Mutations in a minibinder against a dinitrogenase iron-molybdenum cofactor biosynthesis domain-containing protein

The surface covered by the binder was a patch of loops and helices on a bacterial dinitrogenase iron-molybdenum cofactor biosynthesis domain-containing protein, where phenylalanines, prolines and a valine lay among several arginines. All structures and changes in binding described here were computed, and none was measured experimentally.

Target sequence: MKIAIPLFGTRISPRFDFSPEIRIITVEDGKVVYQENFPVAHLNLPQRLDQLASNGVNKVICGGIDGFCLNQLGSRGIDVVHNVVGEAEIASDLFMKGRLRPGFCCERRKRSRRFCGWRKGPPWKEDTN

Starting binder, 63 residues: SLDDKYELILNLFQGRPSKIDLNIKEIIIKRYGVKGDKEVFKAIATMSDKDFKEIIKEAEKLQ

Structure prediction before any mutation:
Amino acid sequence: MKIAIPLFGTRISPRFDFSPEIRIITVEDGKVVYQENFPVAHLNLPQRLDQLASNGVNKVICGGIDGFCLNQLGSRGIDVVHNVVGEAEIASDLFMKGRLRPGFCCERRKRSRRFCGWRKGPPWKEDTN
Amino acid sequence: SLDDKYELILNLFQGRPSKIDLNIKEIIIKRYGVKGDKEVFKAIATMSDKDFKEIIKEAEKLQ
């Protein structure tokens, strides 16, 4: 299985279509067996989509994505977990464990409200207070 | 810093930008002559930390 993550530094790019880099992760038996970062700032949207398809990408983990891009990925058989924020490594780990959901905040810092205080996602949600 | 840039881009493109965030965007549009979301994103991602800090200070003066 191959997972693509549009990057901004070590973090998931806030926009799918504007990322300067994409990481493609090959997963076998629930473990990362290979990964590579590709510079993609020079590619237009059709070229980005074609690169993902030609590399055999099955899944995308990304930040913001418009409906057109989401439909184009879906038409190529690529599943998308969108609106994810934070560290790409944390997000990919959660995904491989079946625990990543759209809107998750994937930050290492305790109680990082800086990037994620706007978000409603678990696991910090459901405070009865 | 890269964290400051990430926060700004998140607020502008995935969140609810503050007035300061919007002022920063407008200064970038004027200073770099850019017109679209992609160009604003790219300008933030590629500008020097010195220029970024100067723009933040300018935006704070606009309140």

The binder initially engaged the target mainly through helices 1 and 3. Its Tyr6, Leu10 and Phe41 covered nonpolar groups around target Pro14, while its Asp3, Asp4 and Glu7 paired with target arginines. Each candidate was made from, and compared with, the best binder so far, called the reference.

Mutation of Ile29 to Lys was predicted to be beneficial and was carried forward. Neither side chain at this helix 2 position made a lasting contact with the target, so the interface offered no explanation.

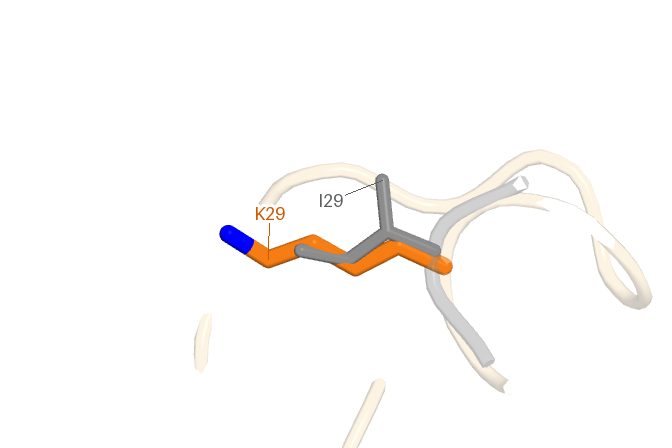
Ile29 to Lys, with the old side chain gray and the new one orange; target residues, blue in close-ups, are too distant to appear here. Only one of the repeated predictions is pictured each time, with dashes for its possible hydrogen bonds; the text counts only contacts that most of the models share.

A candidate combining Glu7 to Met with Asp37 to Leu ranked far worse. Met7 still lay against target Arg114 and Phe115 but could not form the salt bridge to Arg114, and Leu37 lost the contact with target Phe18. Binder Gln14 also lost contacts, including a hydrogen bond to target Asn83. Either mutation could have been responsible.

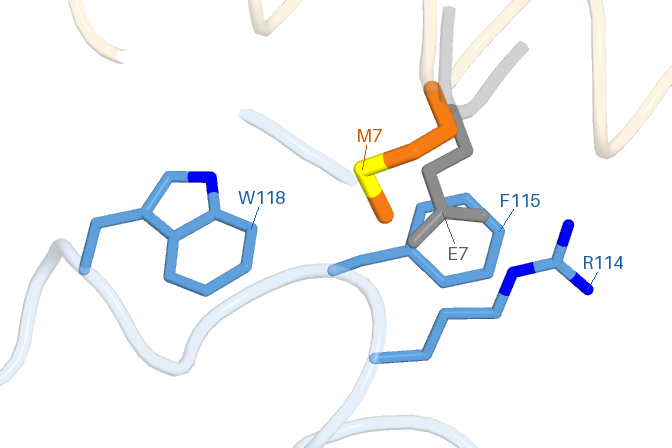
Glu7 to Met, with target Arg114, Phe115 and Trp118.

Together, Ile9 to Ala, Asn23 to Leu and Lys42 to Val were predicted to improve binding, giving a new reference. Ala9 in helix 1 kept contact with target Phe8 but not Pro14, Leu23 stayed off the interface, and Val42 in helix 3 grazed target Phe18 and Ala41. Binder Tyr6 and Lys38 gained hydrogen bonds to the target backbone at Ile12 and Ala41, respectively. Smaller side chains may have let the helices settle more snugly.

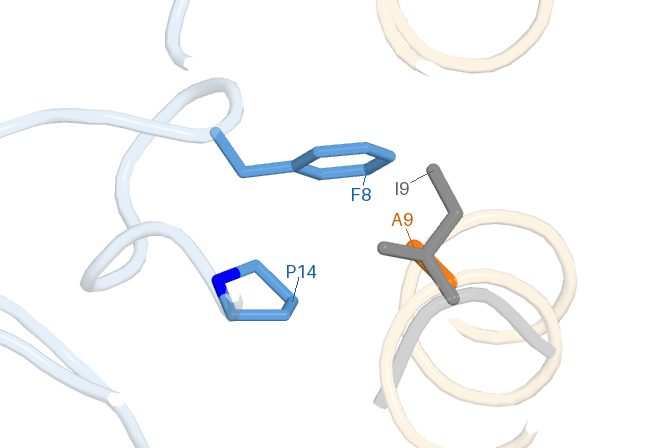
Ile9 to Ala, with target Phe8 and Pro14.

The pairing of Leu10 to Ile and Phe13 to Trp, both in helix 1, was predicted to be neutral and was not retained. Ile10 touched target Pro14 and Phe115 but no longer Val85. Trp13 met target Arg15 and Phe18 as phenylalanine had, suggesting that another aromatic ring could serve there.

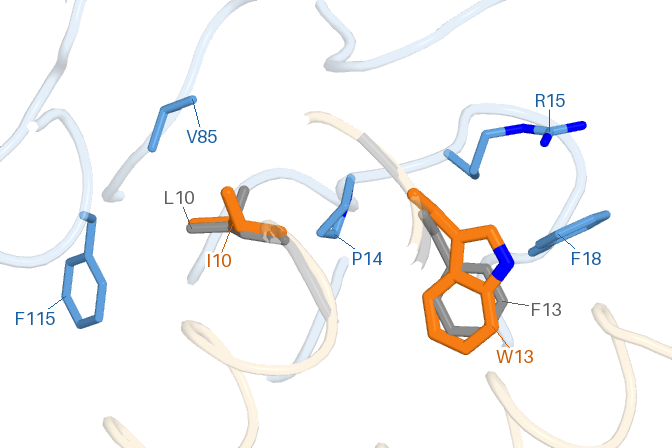
Leu10 to Ile and Phe13 to Trp, with target Pro14, Arg15, Phe18, Val85 and Phe115.

With Glu7 to Asp, Lys38 to Asp and Ala45 to Gly, predicted affinity was lower. The salt bridge from position 7 moved from target Arg114 to Arg111. Asp38 removed a like-charge approach to target Arg48 and paired with Arg15, but gave up hydrogen bonds to the target backbone at Ala41 and Leu43. Gly45 lost most of alanine's contact with target Phe8 and Pro20. The new charge pairs apparently could not offset these losses.

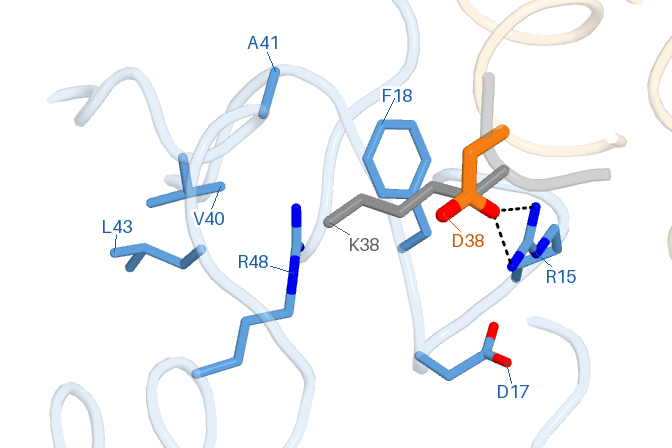
Lys38 to Asp, with target residues including Arg15, Phe18, Ala41, Leu43 and Arg48.

The candidate carrying Leu2 to Glu and Arg16 to Pro, both in loops, ranked higher and became the reference. Leu2 had rested on target Phe8, whereas Glu2 only brushed target Arg11; position 16 had no persistent contact before or after. Binder Gln14 exchanged its hydrogen bond to target Asn83 for one to the backbone of Pro14. A more negative binder may have suited the arginine-rich surface, and proline may have stiffened its loop.

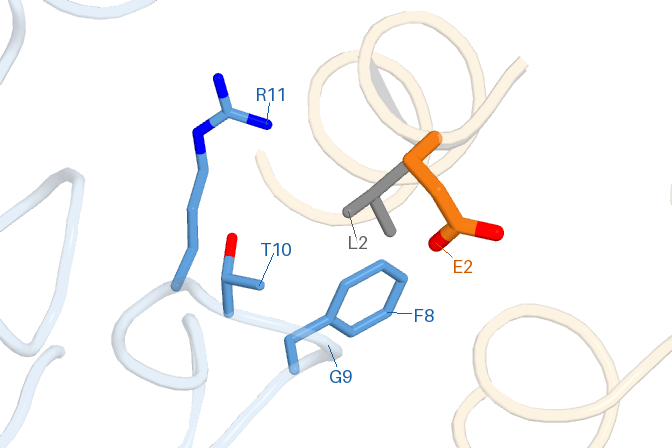
Leu2 to Glu, with target Phe8, Gly9, Thr10 and Arg11.

Changing Glu7 to Gln and Ile44 to Met was predicted to impair binding. Gln7 remained against target Phe115 but lost Arg114, while Met44 preserved the contact with target Phe8. The missing salt bridge was a plausible cause, although the mutations were not separated.

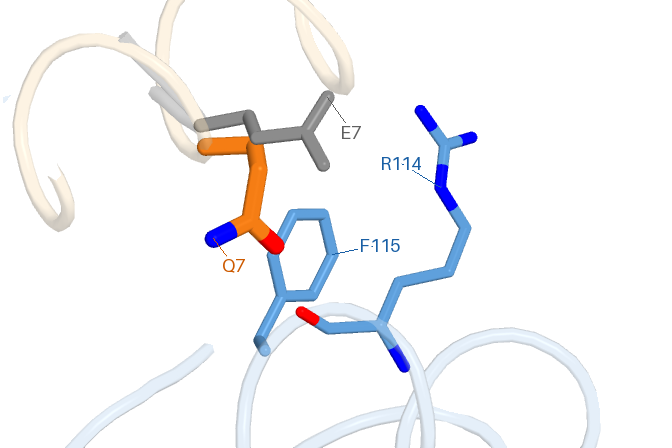
Glu7 to Gln, with target Arg114 and Phe115.

Leu10 to Ile with Val42 to Ala ranked far lower. Ile10 kept all of leucine's partners, but Ala42 no longer reached target Ala41, and binder Lys38 lost its hydrogen bonds to the target backbone. Because Ile10 had appeared in a neutral candidate, the shortening at position 42 was the likelier cause, though the earlier background differed.

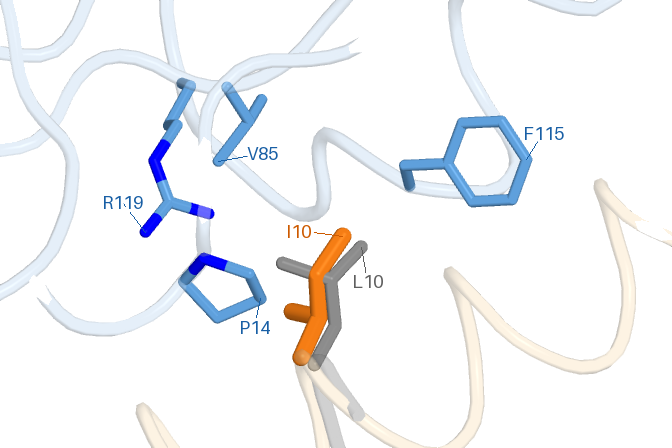
Leu10 to Ile, with target Pro14, Val85, Phe115 and Arg119.

Ala9 to Phe, made alone, was predicted to be strongly deleterious. The ring reached target Pro14 as well as Phe8, but binder Phe41 lost contact with both, and binder Lys38 lost its hydrogen bond to target Ala41. The added bulk appeared to compete for a surface that helix 3 already covered.

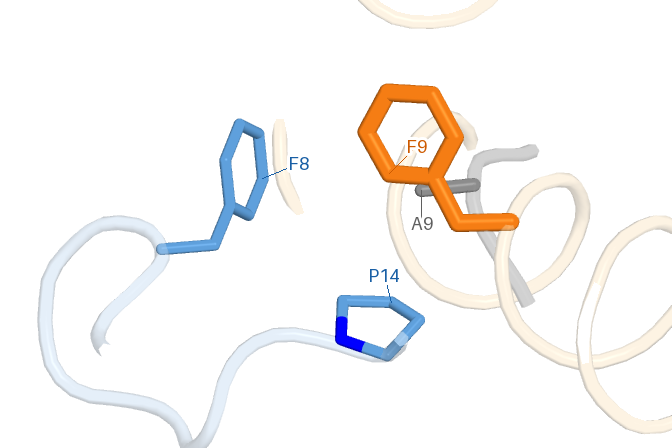
Ala9 to Phe, with target Phe8 and Pro14.

For Lys38 to Trp with Ala45 to Leu, both in helix 3, predicted affinity was much lower. Trp38 lay against target Phe18, Ser19 and Ala41 without lysine's hydrogen bonds to the backbone. Leu45 found no partners beyond target Phe8 and Pro20, which alanine had already reached, and binder Phe41 parted from target Arg15. Nonpolar bulk seemed a poor substitute for the polar anchor.

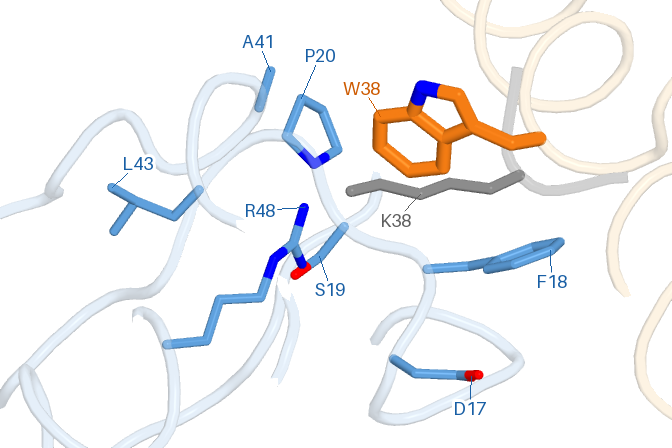
Lys38 to Trp, with target residues including Phe18, Ser19, Ala41 and Leu43.

Tyr6 to Val combined with Asp37 to Phe was predicted to impair binding severely. Tyr6 had hydrogen-bonded to the target backbone at Ile12 and Gly86; valine, short and lacking a hydroxyl, lost these bonds and the contacts with target Pro14 and Val85. Phe37 kept target Phe18 and added Glu126. The binder shifted on the target, as might follow the removal of an anchoring residue, though either mutation could have contributed.

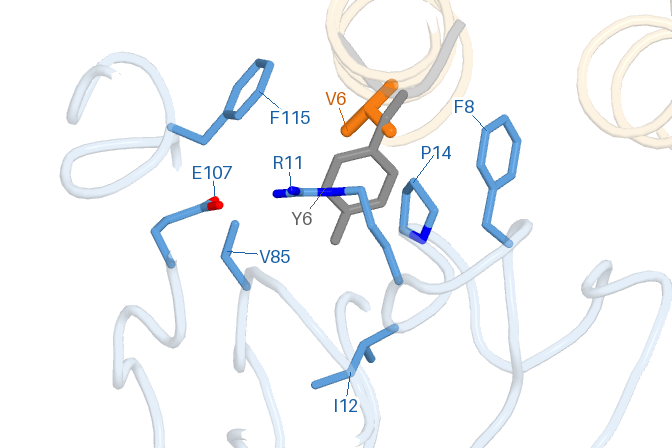
Tyr6 to Val, with target residues including Phe8, Arg11, Ile12, Pro14, Val85 and Phe115.

A candidate with Asp4 to Glu, Ala9 to Phe and Phe41 to Tyr ranked far worse. Glu4 lost the salt bridge to target Arg114. Tyr41 gained a hydrogen bond to target Ser13 but left Phe8 and Arg15, while binder Phe9 again occupied target Phe8 and Pro14. Since Phe9 alone had incurred a large penalty, little could be inferred about the other mutations.

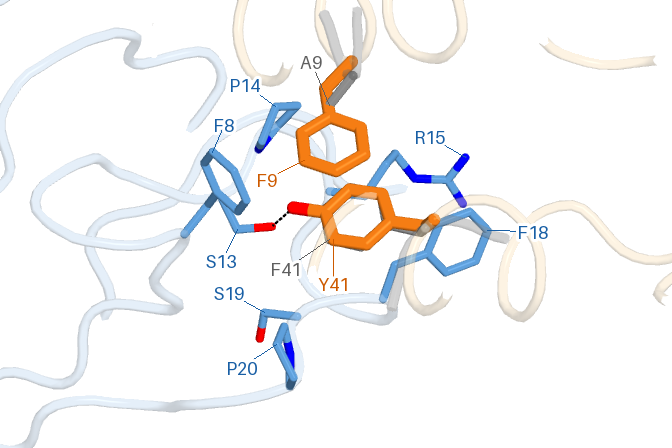
Phe41 to Tyr and Ala9 to Phe, with target residues including Phe8, Ser13, Pro14, Arg15 and Phe18.

Glu7 to Ala and Phe13 to Asp were jointly predicted to be deleterious. Ala7 kept only target Phe115, and Asp13 formed a salt bridge with target Arg15 but lost Phe18. The new ion pair apparently did not repay the loss of the aromatic contact and the bridge to target Arg114.

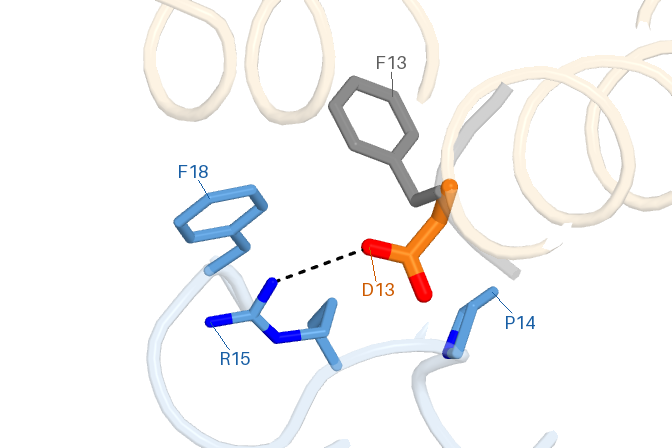
Phe13 to Asp, with target Pro14, Arg15 and Phe18.

The single mutation Phe13 to Leu lowered predicted affinity sharply. Leucine still met target Arg15 and Phe18 and added Pro14, so its own contacts did not explain the result. Elsewhere, binder Tyr6, Lys38 and Phe41 lost interactions with target Val85, Ala41 and Arg15, respectively. A flat ring at position 13 may have helped to seat both helices.

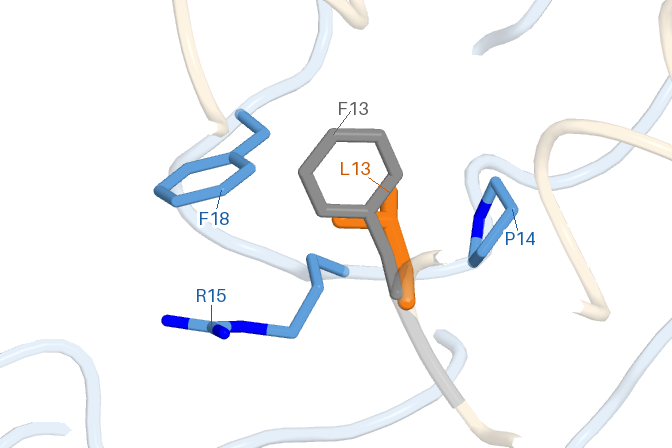
Phe13 to Leu, with target Pro14, Arg15 and Phe18.

Lys25 to Leu, in helix 2, ranked lower. Neither residue engaged the target consistently, and the contacts left the outcome unexplained.

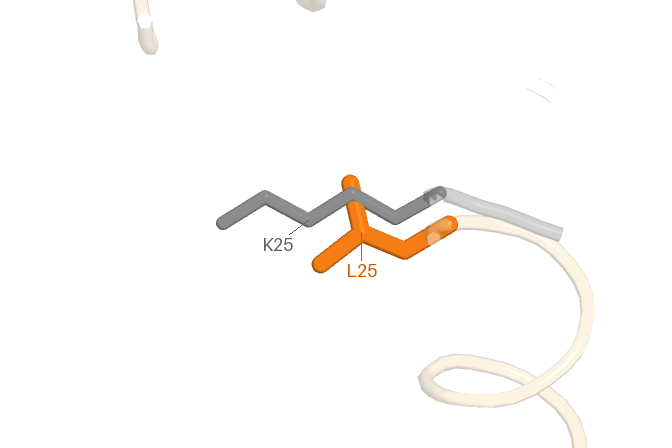
Lys25 to Leu, with no target residue near enough to be drawn.

Val42 to Lys, a return to the starting residue, was predicted to impair binding greatly. Lysine only skimmed target Ala41, against which valine had rested, and binder Lys38 lost its hydrogen bonds to target Ala41 and Leu43. The same bonds had disappeared in the Ala42 candidate, suggesting that valine's size and shape held helix 3 against this target loop.

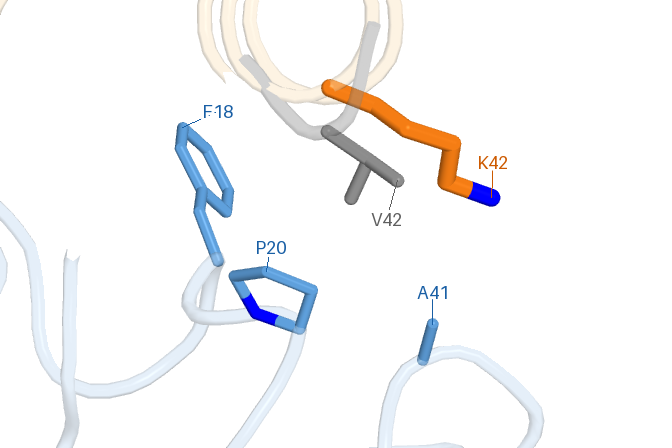
Val42 to Lys, with target Phe18, Pro20 and Ala41.

The best design overall carried Leu2 to Glu, Ile9 to Ala, Arg16 to Pro, Asn23 to Leu, Ile29 to Lys and Lys42 to Val. It ranked far better than the starting binder, and its interface was predicted with confidence.

Final binder: SEDDKYELALNLFQGPPSKIDLLIKEIIKKRYGVKGDKEVFVAIATMSDKDFKEIIKEAEKLQ

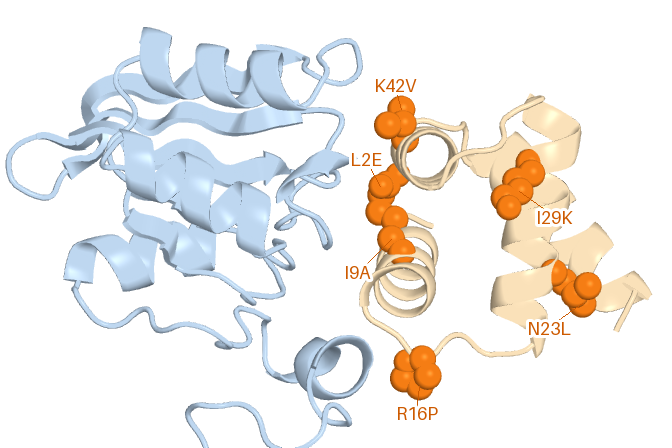
The final complex, with the target pale blue, the binder pale orange and side chains that differ from the start as orange spheres.

Overall, the predictions favored a binder that covered target Phe8, Pro14, Phe18 and Phe115 with closely fitted side chains. On helix 1, this meant tyrosine at position 6 to reach the target backbone, an aliphatic residue at 10 and an aromatic ring at 13, with Asp3, Asp4 and Glu7 facing the target's arginines. On helix 3, it meant phenylalanine at 41, valine at 42, alanine at 45 and a lysine at 38 that could hydrogen-bond to the target backbone.

Single mutations gave the clearest guidance, favoring alanine over phenylalanine at binder position 9, phenylalanine over leucine at 13 and valine over lysine at 42, as well as lysines at 25 and 29 away from the interface. The other preferences rested on modelled contacts and combined mutations. The predictions disfavored crowding binder Phe41, replacing binder Glu7, and trading hydrogen bonds to the target backbone for extra bulk or a new salt bridge.